# Swapping residues in an antibody against HigA

The antibody covered a mostly helical surface of killer suppression protein HigA from Burkholderiales. Two neighbouring arginines lay toward one end, small alanines occupied the middle, and glutamates clustered near a methionine at the other end. All structures and outcomes described here were predicted by a model, and none was measured.

HigA sequence, possibly a single domain: MGLEVAFRSKELRSTCESPAKAKRELGEGAAAALRRYLADLEAAETVAELVEMGLDFENCGSKVGLIRFGLSEGRHLYCEVNHQHVPMSGEAVDWSKVSRLKVIHIGGDL

Starting antibody Fv: VH: QVQLVQSGAEVKKPGASVKVSCKAFGYTFTKYFMHWVRQAPGQGLEWVGWIRIGRGKTNYAQKFQGRVTMTRDTSISTAYMELSRLRSDDTAVYYCARHSMREPHEFIWGQGTMVTVSS VL: DIQMTQSPSSVSASVGDRVTIACRASESILNYLNWYQQRPGKAPQLLIYAASKLESGVPSRFSGSGSGTDFTLTINSLQPEDFATYYCQQYLDYPLTFGGGTKLEIK

The two are predicted to dock like this:
Amino acid sequence: MGLEVAFRSKELRSTCESPAKAKRELGEGAAAALRRYLADLEAAETVAELVEMGLDFENCGSKVGLIRFGLSEGRHLYCEVNHQHVPMSGEAVDWSKVSRLKVIHIGGDL
Amino acid sequence: QVQLVQSGAEVKKPGASVKVSCKAFGYTFTKYFMHWVRQAPGQGLEWVGWIRIGRGKTNYAQKFQGRVTMTRDTSISTAYMELSRLRSDDTAVYYCARHSMREPHEFIWGQGTMVTVSS
Amino acid sequence: DIQMTQSPSSVSASVGDRVTIACRASESILNYLNWYQQRPGKAPQLLIYAASKLESGVPSRFSGSGSGTDFTLTINSLQPEDFATYYCQQYLDYPLTFGGGTKLEIK
């Protein structure tokens, strides 16, 4: 079991778990990118491991622990840290202790 | 300088097991996937699965679930693939291949290990 | 699973010829496609990645094109060392899947 990925809604879960639904809702390009990111999340056990293995994400500075992965043409997969308390090292998230993420949005900018 | 060196050819009877090794040189072993891919004589390439070397997590193709075990020993930079309950159609060359998230297209292949299963 | 279909299964050609090999994915893989050359008794060697990008050290007579589901490998002005088997491979999702191969033989 890799990074545990939860979903804010049944709709988001369905989009992530059904390639056909993702294709219908996001188009082929974004659906393919989403599929790749989900495969990479499964392969890692912490978010720090994603960075060590070379997967880029952006911190969304408006909320501690909110990150996003680029899909295509300005669309992103948005995830937030899904721990009772966000692991911190000083003022920054301690990504080596983040093993749970929640998908909160797939689409354009929040 | 990156190199994968695999163990030698094996001849096995149906029902036996085989364990193929893949020793890595020239890179930080724990930062990569190791894939295993096989090729039956005169046939195409078939993915067996991967092991994430760092923590040992595995992902196997459905066809091999329950018969394949992938492991590693990080102290000697060596990955292993064990296939049990061998059948004649498991006769193939088995390759290890290094892979990363950073360069997801790049697979660095070992030289291959021939496994022959015959009665 | 993403199925990769490769055609033709074999081609007879002469030194100096231009050859094209096709690969089709059962669903869009964007440009997540490798092309390999495999000589007898050897591991596959990467030629093209990202559908069209030439691997370092690979002669410029090799080129790749396509995106989505339909891809082509082109070899311009065949050389004796190009007679080998060629495979496409998608690397978008697991299981990793390969085309059935195209054997390029001397006419």
């Amino acid at each position: 079991m890799g990074l545990e990925v939860a979903f804010r809604s049944k709709e988001l879960r369905s989009t992530c778990e059904s390639p056909a639904k993702a294709k219908r809702e996001l188009g082929e390009g974004a659906a393919a990118a989403l599929r790749r990111y989900l495969a990479d999340l499964e392969a890692a056990e912490t978010v720090a491991e994603l960075v060590e293995m070379g997967l880029d994400f952006e911190n969304c500075g408006s909320k501690v622990g909110l990150i996003r992965f680029g899909l295509s043409e300005g669309r992103h997969l948005y995830c937030e840290v899904n721990h009772q308390h966000v692991p911190m090292s000083g003022e920054a998230v301690d990504w080596s202790k983040v093993s749970r993420l929640k998908v909160i949005h797939i689409g354009g900018d929040l | 300088q990156v190199q994968l060196v695999q163990s030698g050819a094996e001849v096995k009877k149906p029902g036996a097991s085989v364990k193929v090794s893949c020793k890595a040189f020239g890179y930080t072993f724990t930062k990569y996937f190791m894939h295993w891919v096989r090729q039956a004589p005169g046939q195409g390439l078939e993915w067996v699965g991967w092991i994430r070397i760092g923590r040992g997590k595995t992902n196997y193709a459905q066809k091999f679930q329950g018969r394949v075990t992938m492991t590693r020993d990080t102290s000697i930079s060596t990955a292993y693939m064990e296939l049990s309950r061998l059948r004649s159609d498991d006769t193939a060359v088995y390759y290890c291949a290094r892979h990363s998230m950073r360069e997801p297209h790049e697979f660095i292949w070992g030289q291959g290990t021939m496994v022959t299963v015959s009665s | 699973d993403i199925q990769m279909t490769q055609s033709p299964s074999s081609v007879s050609a002469s030194v100096g010829d231009r050859v094209t090999i096709a690969c089709r994915a059962s669903e869009s893989i964007l440009n997540y496609l490798n092309w390999y050359q495999q000589r007898p008794g050897k591991a596959p060697q990467l030629l093209i990645y990202a559908a069209s990008k030439l691997e370092s050290g690979v002669p410029s007579r090799f080129s790749g094109s396509g995106s989505g589901t339909d891809f082509t490998l082109t070899i311009n002005s065949l050389q004796p060392e190009d007679f080998a088997t060629y495979y496409c491979q998608q690397y978008l999702d697991y299981p990793l899947t390969f085309g059935g191969g195209t054997k390029l033989e001397i006419k």

Antibody residues are labelled HC (heavy chain) or LC (light chain), and unlabelled residues belong to HigA. Numbering is sequential along each chain. Each mutant was made from, and compared with, the best design so far, called the reference.

## HC M101V and LC Y91N

Combining HC M101V with LC Y91N was predicted to be damaging. HC Met101, in CDR-H3, had rested against Asp40, Leu50 and Met53, whereas LC Tyr91, in CDR-L3, had no steady partner. The shorter, branched valine may have lacked methionine's reach, but the mutant could not be placed reliably, and neither swap could be blamed alone. Both were dropped.

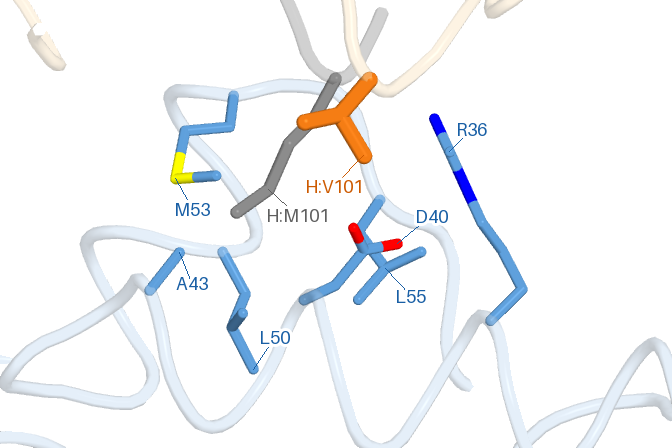
HC M101V near Asp40, Leu50 and Met53, with the old side chain in gray, the new one in orange and HigA residues in blue. Throughout, dashed lines are the polar contacts of just the one model drawn; the discussion ignores those that don't recur across predictions.

## LC D93L

The LC D93L mutant was predicted to bind more weakly and was set aside. LC Asp93, in CDR-L3, had formed a salt bridge with Arg35. Leucine has a similar branched shape but no charge, so loss of that pairing was a likely cause, although the new binding geometry was uncertain.

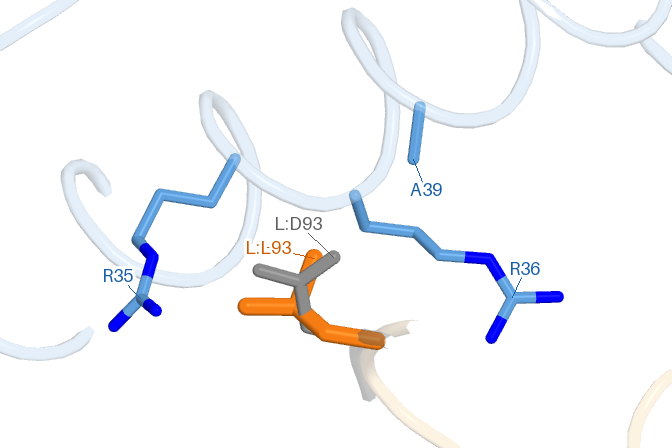
LC D93L beside Arg35, Arg36 and Ala39.

## HC M101F and LC L30T

Together, HC M101F and LC L30T were predicted to be tolerated, with no clear gain, so the reference stood. A rigid ring replaced the methionine beside Leu50 and Met53, while a smaller polar residue replaced the CDR-L1 leucine touching Gly29 and Ala32. No dependable arrangement emerged for the mutant, and contacts could not explain the even result.

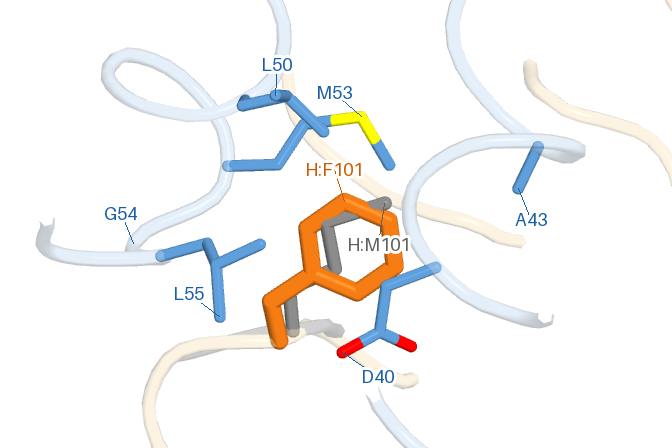
HC M101F among Asp40, Ala43, Leu50 and Met53.

## HC R102K and LC Y91G

With HC R102K and LC Y91G, predicted binding was far stronger, and this mutant became the reference. HC Arg102, in CDR-H3, had touched Gly54 and made a backbone-to-backbone hydrogen bond with Met53; the lysine only grazed Glu52. Where LC Tyr91 had lacked a steady contact, the glycine's backbone hydrogen-bonded to Arg36.

Contacts also shifted elsewhere. HC Arg52 met Glu45, HC Met101 met Glu49, and HC Asn59 gained a hydrogen bond to Glu42. HC Phe33 and HC Arg52 left Met53, and HC Arg55 lost its salt bridge with Glu49. Removing the bulky tyrosine may have let the antibody settle differently, but neither swap was tested alone.

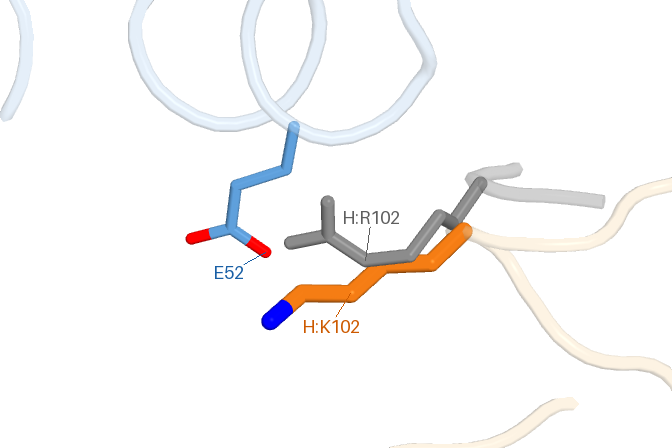
HC R102K near Glu52, with the earlier antibody superimposed on the new pose.

## LC L92F and LC Y94R

The CDR-L3 swaps LC L92F and LC Y94R were expected to reduce affinity sharply, and neither was kept. LC Leu92 had nestled against Ala32, Arg35 and Arg36, its backbone hydrogen-bonded to Arg36, while LC Tyr94 had covered Ala39. The mutant's placement was unclear; extra bulk or added positive charge near the arginines could have been responsible.

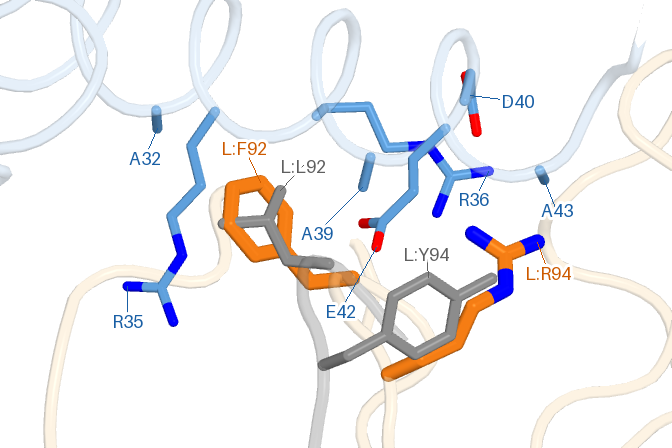
LC L92F and LC Y94R alongside Ala32, Arg35, Arg36 and Ala39.

## LC Y94R

On its own, LC Y94R was predicted to be severely damaging and was discarded. This swap was thus enough for a large loss, leaving the effect of LC L92F unknown. No trustworthy complex was obtained, but a flexible, charged arginine plausibly made a poor substitute for a ring lying over the methyl group of Ala39.

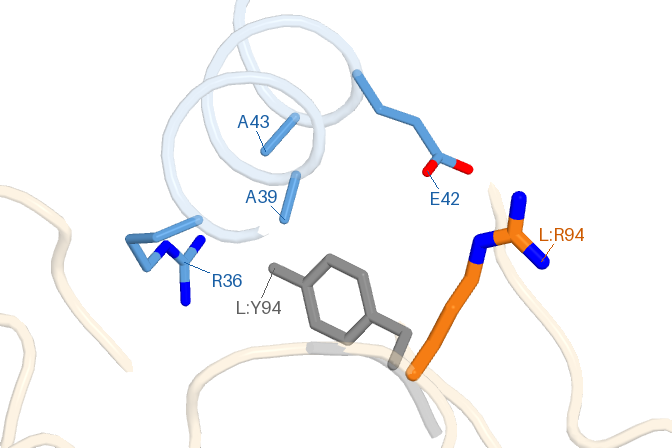
LC Y94R overlaid on the earlier design's pose, near Arg36, Ala39, Glu42 and Ala43.

## HC W50K and LC G91D

Predicted binding was much weaker with HC W50K and LC G91D, so the reference remained. HC Trp50, in CDR-H2, had lain against Ala43, and LC Gly91 had supplied a backbone hydrogen bond to Arg36. Lysine removed a broad nonpolar face, and aspartate may have crowded or constrained CDR-L3. The mutant's position was unresolved, and the two effects could not be separated.

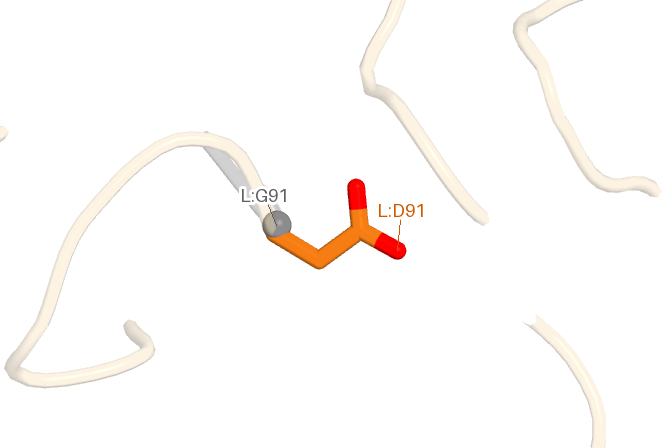
LC G91D overlaid on the earlier design's pose, with no HigA residue close enough to draw.

## HC R52K

HC R52K was expected to reduce affinity and was not adopted. Both side chains at this CDR-H2 position touched Glu45 and formed a salt bridge with Glu49, but only arginine hydrogen-bonded to the backbone of Ala43. Charge alone therefore seemed insufficient: arginine's branched guanidinium group can engage more partners at once than lysine's single amino group.

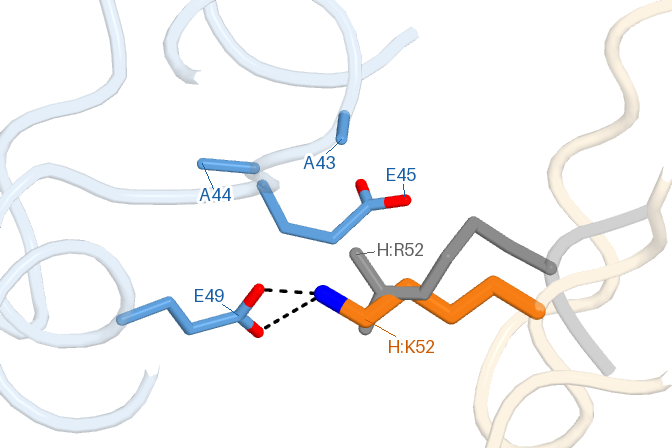
HC R52K with Ala43, Ala44, Glu45 and Glu49.

## LC D93N

The mutant carrying LC D93N was predicted to bind far more weakly and was rejected. Asparagine keeps roughly the size and polarity of aspartate but cannot form its salt bridge with Arg35. Although the new contacts were uncertain, this result and the earlier leucine swap both pointed to a need for negative charge.

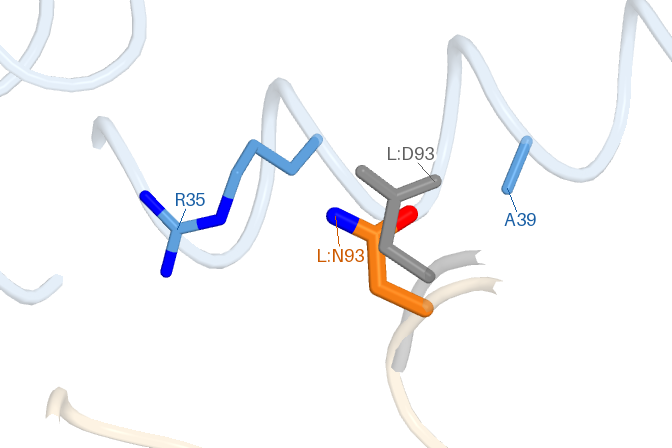
LC D93N next to Arg35 and Ala39.

## HC H99Q and HC M101L

In CDR-H3, HC H99Q with HC M101L was predicted to be advantageous, and both swaps entered the reference. Neither histidine nor glutamine at HC position 99 contacted HigA steadily, and leucine retained methionine's contacts with Glu49 and Met53. Elsewhere, HC Lys31 in CDR-H1 gained a salt bridge with Glu52. The benefit may have come indirectly from a change in loop shape, and could not be assigned to either swap.

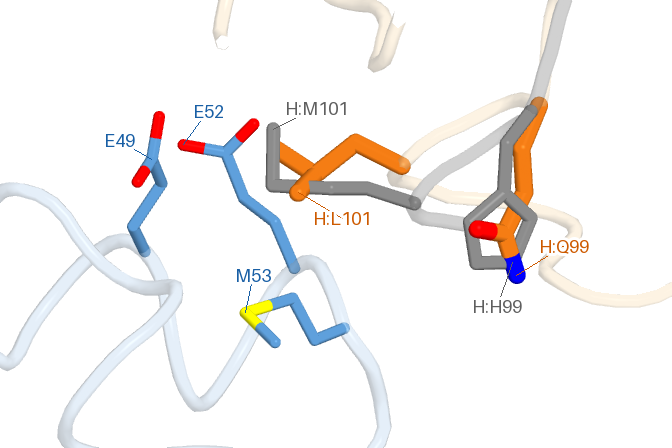
HC H99Q and HC M101L shown with Glu49, Glu52 and Met53.

## HC W50D

HC W50D made predicted binding much weaker, leaving the reference unchanged. The tryptophan had covered Ala43, whereas the mutant had no well-defined placement. A small acid would cover less surface and might be repelled by nearby Glu42. Since the earlier lysine mutant had also fared poorly, albeit with a second swap, loss of the ring was the simplest shared explanation.

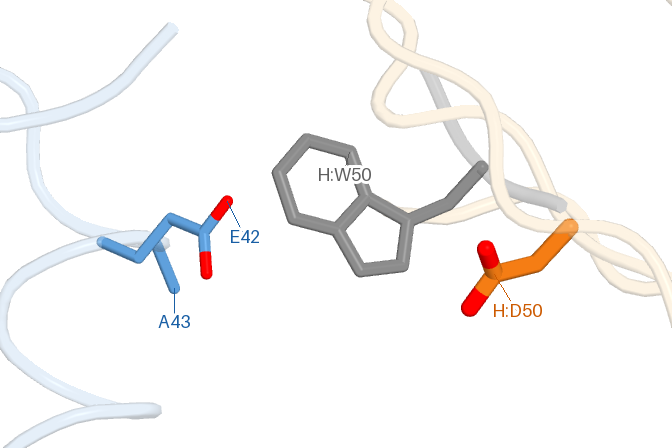
HC W50D beside Glu42 and Ala43.

## HC G54S

HC G54S was expected to enhance affinity and was carried into the reference. The CDR-H2 glycine had only brushed Glu45, but serine hydrogen-bonded to it, and HC Arg52 gained a salt bridge with the same glutamate. A small hydroxyl-bearing side chain may have helped hold that carboxylate within the loop's polar network.

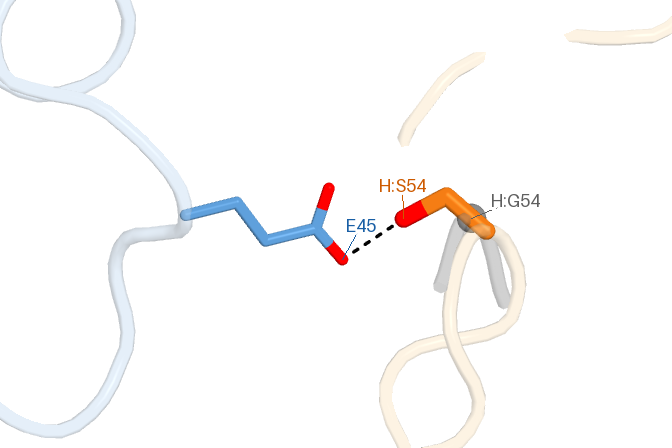
HC G54S next to Glu45.

## HC F33L and LC D93L

Pairing HC F33L with LC D93L was predicted to be highly damaging, and both were dropped. One swap removed the CDR-H1 ring touching Ala43; the other removed the charge paired with Arg35. Either loss could have contributed, and the modelled complex was too uncertain to distinguish them.

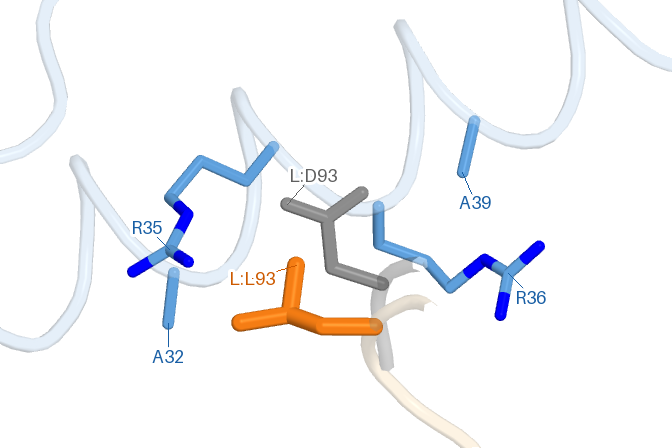
LC D93L near Ala32, Arg35, Arg36 and Ala39.

## LC D93L

With LC D93L alone, the antibody was predicted to bind far more weakly than the current reference, which was retained. Its placement was again doubtful, and the missing salt bridge with Arg35 remained the likely cause. Because this swap sufficed for a large loss, the preceding mutant revealed little about HC F33L.

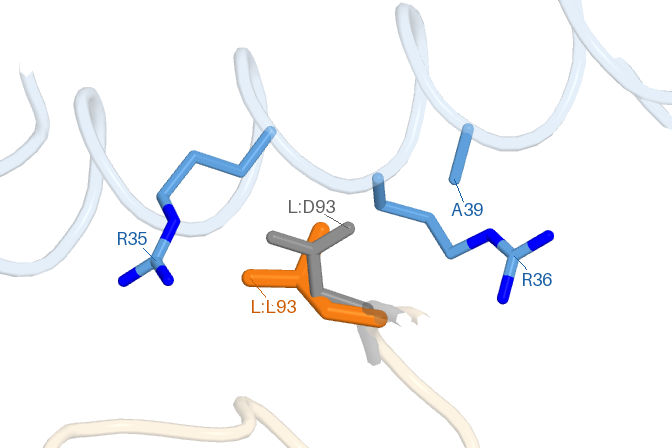
LC D93L with Arg35, Arg36 and Ala39.

## LC Y94M

LC Y94M was expected to reduce affinity greatly and was not kept. Tyrosine had rested on Ala39, but methionine found no lasting contact, and HC Lys102 also lost touch with Glu52. Taken with the arginine swap, this suggested that the site suited a broad, rigid ring better than a flexible chain, whether charged or nonpolar.

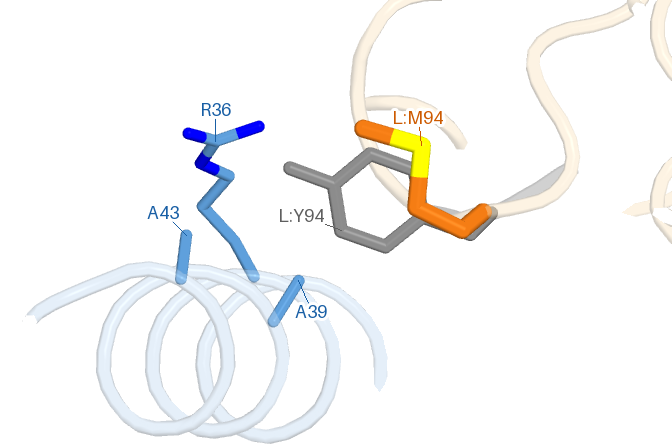
LC Y94M near Arg36, Ala39 and Ala43.

## The resulting design

The best design combined HC G54S, HC H99Q, HC M101L, HC R102K and LC Y91G. It was predicted to bind far more tightly than the starting antibody, with a confidently modelled interface.

Final antibody Fv: VH: QVQLVQSGAEVKKPGASVKVSCKAFGYTFTKYFMHWVRQAPGQGLEWVGWIRISRGKTNYAQKFQGRVTMTRDTSISTAYMELSRLRSDDTAVYYCARQSLKEPHEFIWGQGTMVTVSS VL: DIQMTQSPSSVSASVGDRVTIACRASESILNYLNWYQQRPGKAPQLLIYAASKLESGVPSRFSGSGSGTDFTLTINSLQPEDFATYYCQQGLDYPLTFGGGTKLEIK

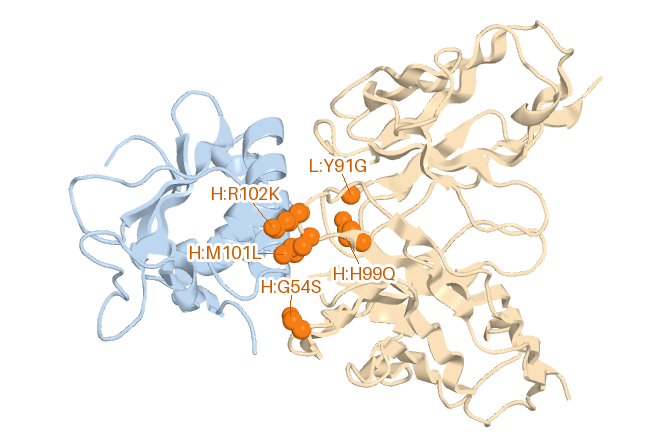
The whole final complex, with HigA in pale blue, the antibody in pale orange and the side chains that differ from the start as orange spheres.

## What the predictions favored against HigA

At the basic end, the predictions favored acidic partners for Arg35, supplied by LC Asp93 and LC Glu27. Arg36 was held by the backbones of LC Leu92 and LC Gly91, although the benefit of that glycine was seen only together with HC Lys102.

Over the central alanines, they favored aromatic rings: LC Tyr94 on Ala39 and HC Trp50 on Ala43. HC Phe33 also touched Ala43, but its importance was not isolated.

At the acidic end, they favored positive charges and hydrogen-bond donors. HC Arg52 and HC Ser54 had the most direct support, while HC Lys31, HC Arg55 and HC Lys57 also paired with glutamates. HC Leu101 provided a nonpolar contact with Met53.

The swaps to avoid were those that neutralized LC Asp93, replaced the rings of LC Tyr94 or HC Trp50 with charged or flexible side chains, or traded HC Arg52 for lysine.